# Editing a minibinder against a Sneathiella CAP domain-containing protein

Target, the CAP domain-containing protein from Sneathiella: MDLDTELVKLINIFRETENIPSLTQDASLDTAAAKHAFFMQQNNTLSHVGENDSSFTDRLTAEGVQYLTAAENVALGKPEASEVLTLWSESEPHRATLLDPKYSHVGVALAISPIARNTAGLAFWSASFIQSVPPEDKEKGPQPSSLPNAEEPARHPASPEAVSPINPDPKIEQPAKN

Starting minibinder: MRKIKIPKGWEPLITINLNENTALVIAKRPGASEDDAELALIRQDGEDADPKMRLIFDAEVPFAI

Predicted complex (target, then binder):
Amino acid sequence: MDLDTELVKLINIFRETENIPSLTQDASLDTAAAKHAFFMQQNNTLSHVGENDSSFTDRLTAEGVQYLTAAENVALGKPEASEVLTLWSESEPHRATLLDPKYSHVGVALAISPIARNTAGLAFWSASFIQSVPPEDKEKGPQPSSLPNAEEPARHPASPEAVSPINPDPKIEQPAKN
Amino acid sequence: MRKIKIPKGWEPLITINLNENTALVIAKRPGASEDDAELALIRQDGEDADPKMRLIFDAEVPFAI
């Protein structure tokens, strides 16, 4: 089992122990996570800011992802899924993202730096979580206007980056709501 | 991101920025083999502050933001 798929499984086991529905792994979220993990590894930087000064939501928009709310967890450590789960589960802001019942989909990736002193290397991990748009709204296509999404995600110095969702469509007719 | 200064007497092999004031570094003494490199955290509280370096164990590596 690939390490990223194993981490999704471990996240879902953790959610199940807390009586929270499992997340569905999404290919577009995986792609966004993979690009950011690669960027962090290439630049030797653990950050929510990505290529071209992109925010987490810029990267989701670039992959065509639609969402009501979203959050991102990143980490630097061994290429071991259980270690990353433990790290996030023991950090209050990161644990809150793992267990948030509003999220429905997840994407995960890692990029390994071969420079670490051990043979396993250091891994930059990226995980993206979204609350999906209801199917009826997707079938109608983009709305001519959008309300600010309902929730501003928490943000801490050593915590997941989360943003107030705005319509991924760049033509927003009202100020984004935090 | 501000460049974090490396203390005198160390040659960095890799510097990984963790936040504005903190980096993880793998560094060695001049003339030492890369196999003798040490793992450390460096903290510099502002552009004009002296950097402070602490050697760490591999178990202290996992970091999240």

All structures and outcomes here are computed predictions, with nothing measured in the lab.

## Round 1: L55->W and I65->R

Introduced into the binder, L55->W and I65->R give a better predicted affinity. At the binder's C-terminus, I65 lies against target L46, S47, H48 and V74. R65 keeps the backbone hydrogen bonds to target H48, V74 and H94, and adds a hydrogen bond to the L46 backbone and a salt bridge to E161. Position 55, in strand 4, has no stable contact either way.

Arginine's long, charged side chain plausibly helps, though the pose also shifts and neither edit is tested alone. The pair carries forward as the current lead.

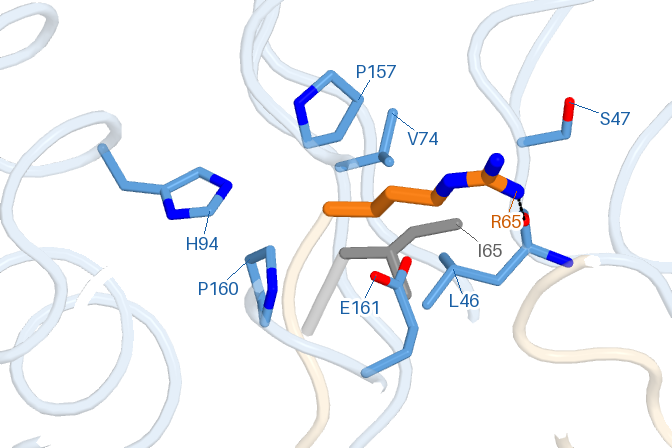
I65->R near target L46, V74, H94 and E161, with the old side chain gray, the new one orange and target residues blue. In every panel, a dashed line is a polar contact in that particular model; some don't hold up in repeat predictions, and the text doesn't count them.

## Round 2: L13->V, I14->L and P62->V

Relative to the current lead, these edits make a far poorer predicted binder. In strand 1, L13 and I14 rest on target I115, with I14 also reaching N44; loop residue P62 meets target E83 and L87. The variant cannot be placed reliably. All the replacements are hydrophobic, so shape may matter more than greasiness here.

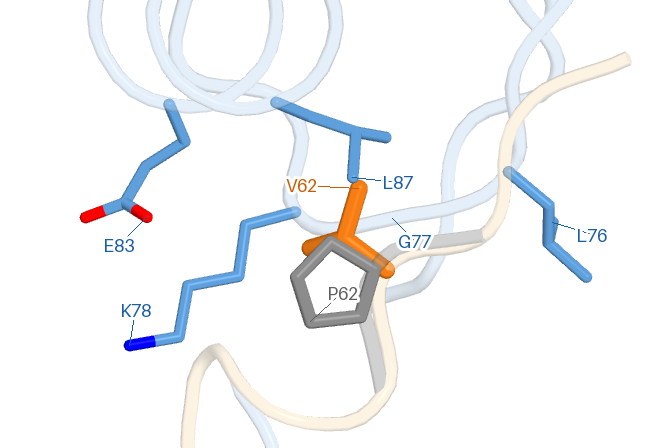
P62->V beside target L76, E83 and L87.

## Round 3: R54->Q and E60->L

For this variant, predicted affinity is far lower than the current lead's. Binder R54 only grazes target P165, and E60 grazes P165 and I166. Both charges are removed and no trustworthy pose emerges, a loss that such faint contacts do not explain.

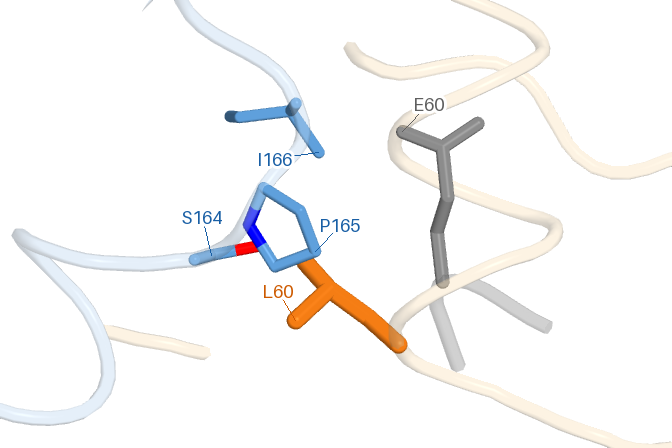
E60->L laid onto the earlier pose, near target S164, P165 and I166.

## Round 4: I26->A, F63->Y and A64->R

Together, these edits sharply compromise predicted affinity. Binder I26, in strand 2, leans on target I115. In strand 5, F63 pairs its backbone with target L76, and A64 sits against L87 and H94. The new complex is too uncertain to read, but arginine may crowd a site that suits alanine.

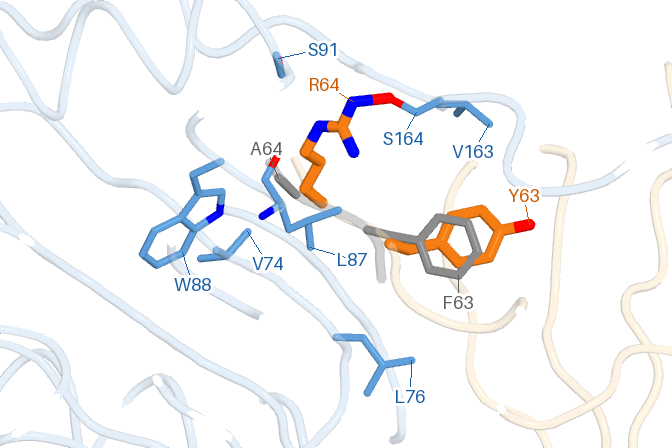
A64->R and F63->Y among target V74, L76, L87 and W88.

## Round 5: I26->Y, R43->T and R65->I

Against the current lead, this set yields a much poorer predicted binder. Y26 extends its contact from target I115 to A116, R117 and L122, but the pose shifts and binder A37 and L39 lose hold of R117. I65 regains its original contacts, giving up the E161 salt bridge and the hydrogen bond to L46. Position 43 has no lasting contact in either form. Either set of lost contacts could outweigh what the tyrosine adds.

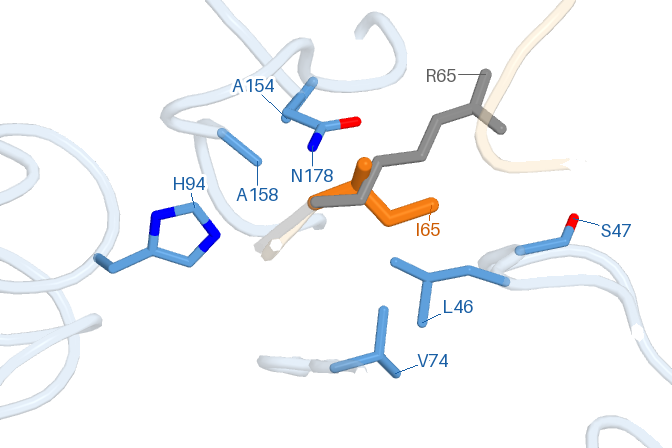
R65->I near target L46, S47, V74 and H94.

## Round 6: N17->D, L24->E and L39->F

This variant's predicted affinity is lower than the current lead's, and it adopts a different pose. In strand 1, N17 pairs its backbone with target N44 and L46 and touches T45. D17 keeps only the L46 pairing and turns to hydrogen bond with S47. Binder position 24 loses faint contact with target L76 and L122, and position 39 leaves R117. The weakened strand pairing is one plausible cost.

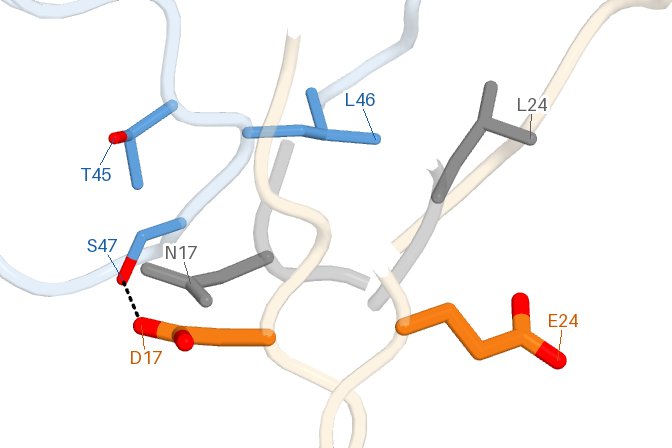
N17->D and L24->E, with the old binder laid onto the new pose, near target T45, L46 and S47.

## Round 7: D58->A and R65->D

With these edits in place, predicted affinity drops steeply. Binder D58 forms a salt bridge with target R117, and R65 forms one with E161. Alanine removes the first charge, while aspartate reverses the second near an acidic partner. Lost charge matching is a reasonable inference, although no reliable pose is available to check it.

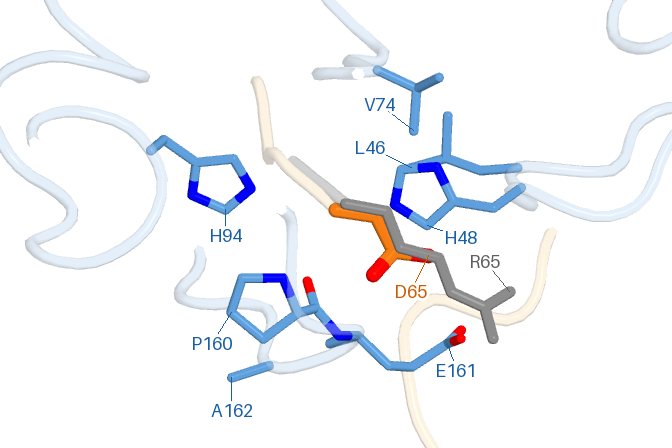
R65->D near target L46, H48, H94 and E161.

## Round 8: F63->I and A64->S

Relative to the current lead, this pair makes a far weaker predicted binder, with no dependable pose. Isoleucine brings branching next to the backbone that pairs with target L76, and serine puts a hydroxyl where alanine's methyl meets target L87 and H94. Either could unsettle strand 5.

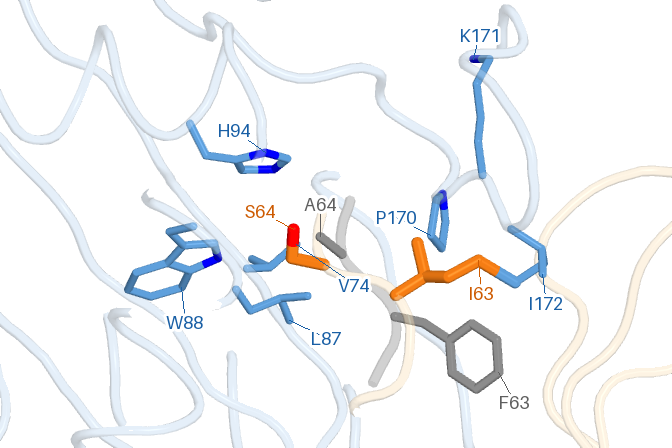
A64->S and F63->I near target V74, L87, W88 and H94.

## Round 9: I16->F, L41->I and R54->I

Predicted affinity for this variant falls far below the current lead's. Binder I16 nestles against target N44, L76 and F124, whereas L41 makes no consistent contact and R54 only brushes P165. The variant's placement is unresolved; a rigid ring may be too bulky for the space I16 fills.

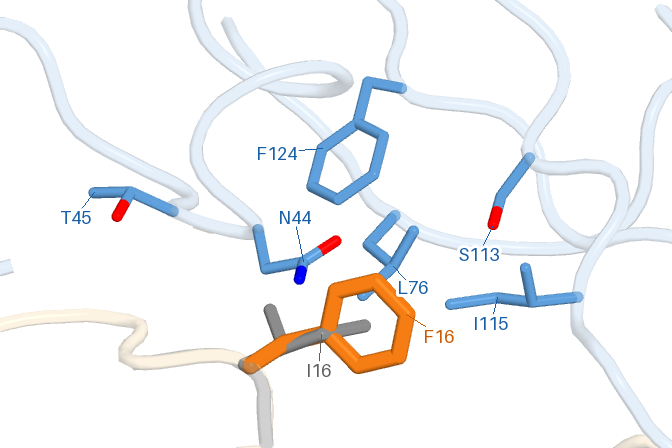
I16->F among target N44, L76, I115 and F124.

## Round 10: L18->I and N19->R

Introduced into strand 1, these edits leave predicted affinity about the same. L18 rests on target L46, while I18 only skims L46 and L76 in a shifted pose. R19 just reaches target I166, where N19 had no settled partner. Looser packing at 18 appears tolerable in this pairing, but the current lead stays.

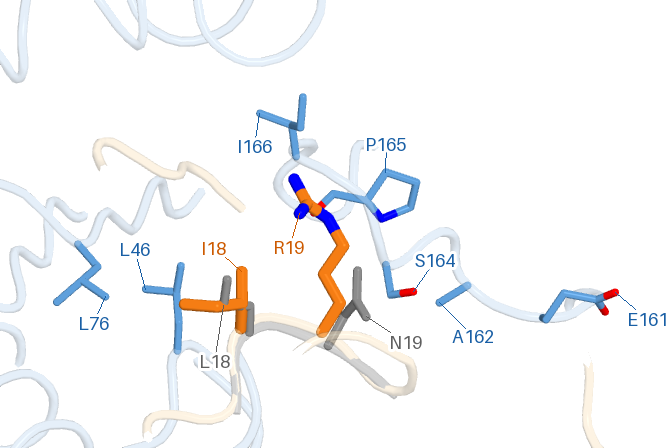
N19->R and L18->I near target L46, L76 and I166.

## Round 11: D35->E and L39->D

Compared with the current lead, this pair gives a much poorer predicted binder. Loop residue D35 touches target N118, and L39, in strand 3, lies against target R117. An acid near arginine might seem attractive, yet no credible pose results. Charge on a strand could disturb the binder's own fold, though the contacts cannot settle this.

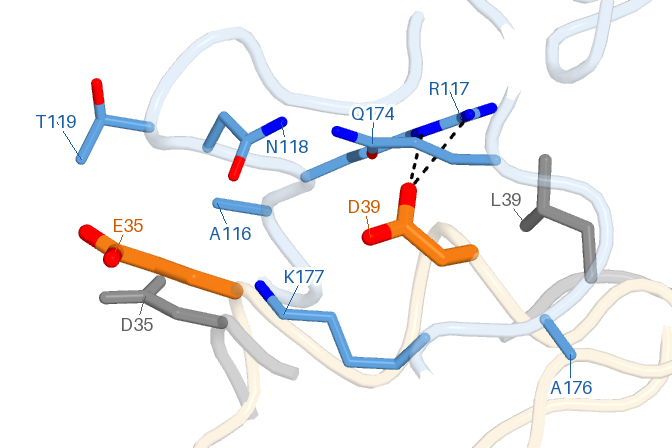
D35->E and L39->D near target A116, R117 and N118.

## Round 12: L13->M, D35->Q and A64->M

This variant ranks far below the current lead in predicted affinity. M13 loosens the contact with target I115, and Q35 moves from target N118 to R117. M64 keeps target L87 and H94 and adds A75, W88 and S91, while the pose shifts. A larger side chain can touch more residues and still fit less well, which may be happening here.

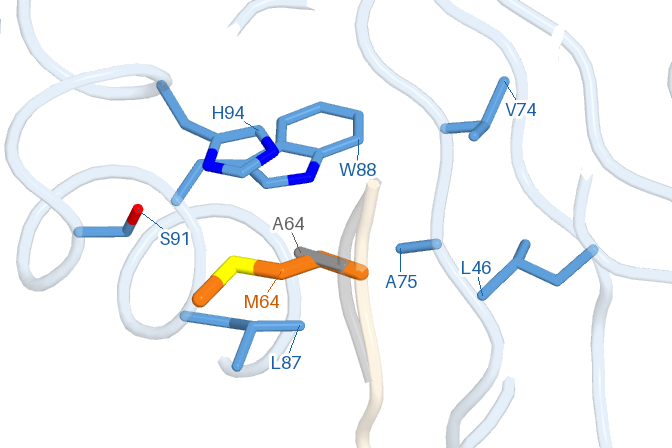
A64->M against target A75, L87, W88, S91 and H94.

## Round 13: A59->D and P62->R

Placed in the loop before strand 5, these edits improve predicted affinity. R62 gives up proline's contact with target E83, keeps L87 and forms a salt bridge with E90. D59 comes lightly against target K78, where alanine had no regular contact. Binder A37 and V61 also gain packing on target R117 and L122, respectively.

Both new charges complement nearby target residues, and arginine's hydrocarbon stem can still cover a leucine. The credit cannot be divided, and both edits enter the current lead.

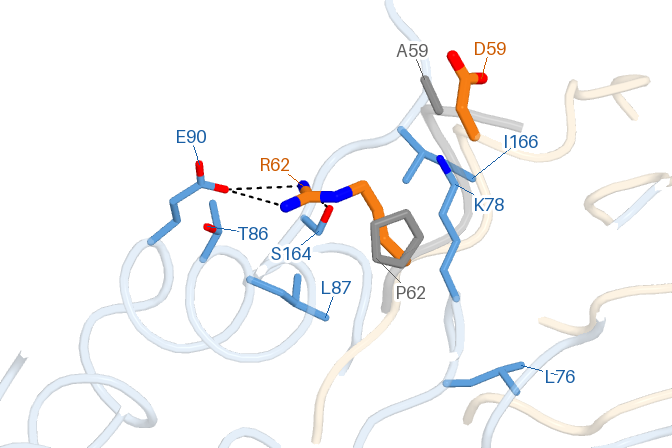
P62->R and A59->D near target K78, L87 and E90.

## Round 14: I4->V, E38->Q and L39->A

Relative to the current lead, this set makes a better predicted binder. Q38 loses glutamate's salt bridges to target R117 and K177 and merely brushes R117 and P175. Position 39 only grazes R117 before and after, and position 4 has no stable contact. Binder R65 regains contact with target S47, while V61 loses L122. These contacts do not explain the gain, but all three edits carry forward.

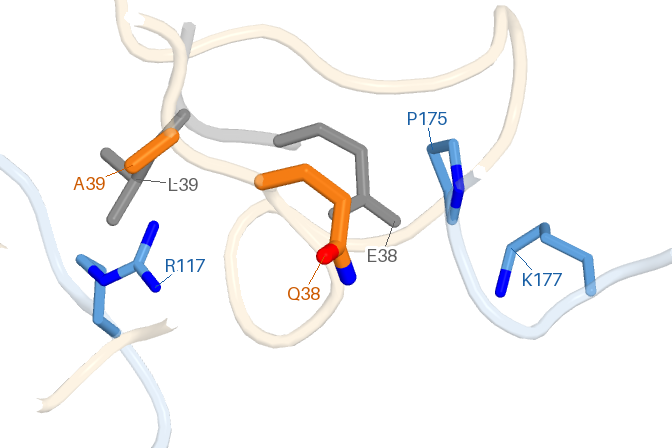
E38->Q and L39->A near target R117, P175 and K177.

## Round 15: A39->Y and R54->E

For this pair, predicted affinity is far lower than the current lead's. Y39, like alanine, hardly meets target R117. R54 now lies on target P170 and I172, contacts that E54 loses. The pose shifts: binder I14 takes over target L76 and F124 from I16, and T15 pairs with N44. This suggests that strand 1 slips out of register, although both edits lie elsewhere.

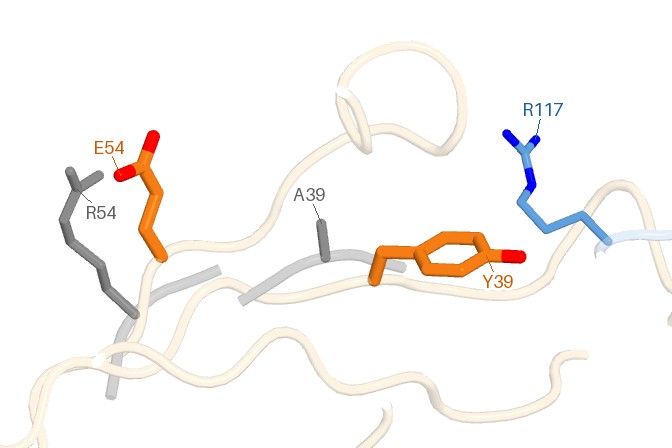
R54->E and A39->Y, with the old binder laid onto the new pose, near target R117.

## Round 16: E60->Q and F63->M

Introduced together, these edits greatly reduce predicted affinity. Q60 loses faint contacts with target N167 and P170. M63 keeps the backbone pairing with target L76 and adds contact with L46, while binder R65 lets go of S47. Such modest changes do not readily account for so large a drop.

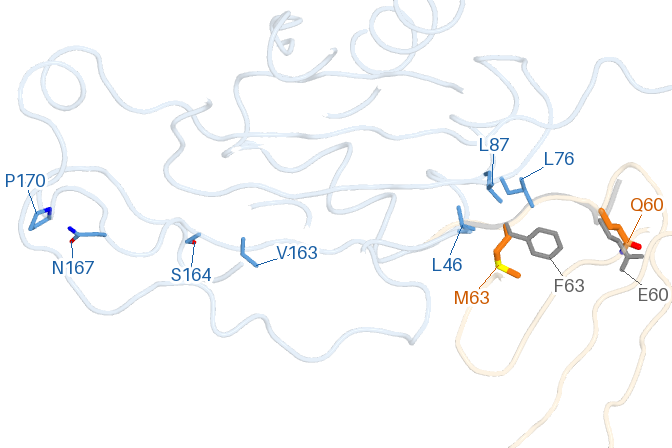
F63->M and E60->Q near target L46, L76, N167 and P170.

## The resulting design

The best design comes from round 14 and carries I4->V, E38->Q, L39->A, L55->W, A59->D, P62->R and I65->R. Its interface is modelled confidently, and its predicted affinity is far better than the starting design's.

Final sequence: MRKVKIPKGWEPLITINLNENTALVIAKRPGASEDDAQAALIRQDGEDADPKMRWIFDDEVRFAR

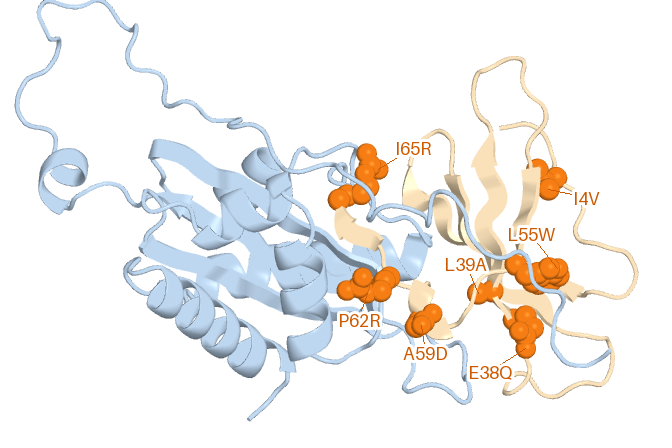
The whole final complex, with the target pale blue, the binder pale orange and side chains that differ from the start as orange spheres.

## What this target wants

The predictions favor backbone pairing by binder strands 1 and 5: N17 with target N44 and L46, F63 with L76, and R65 with V74. Aliphatic side chains support this pairing, with binder I14 on target I115, I16 on L76 and F124, and L18 on L46. They also favor keeping phenylalanine at 63 and a small alanine at 64, against target L87 and H94.

Around this core, the models favor an acid at binder 58 for target R117 and arginine at 62 for E90. Arginine at 65 hydrogen bonds to the target L46 backbone, though its E161 salt bridge is absent from the final model. Binder D35 and A37 engage target N118 and R117, while R54, W55 and F57 meet the target's tail from P170 to P175.

The predictions disfavor variants that add bulk at binder 16, 39 or 64, put an acid at 65, or replace R54, E60 or F63. Every such edit comes with others, so these are leanings rather than isolated effects.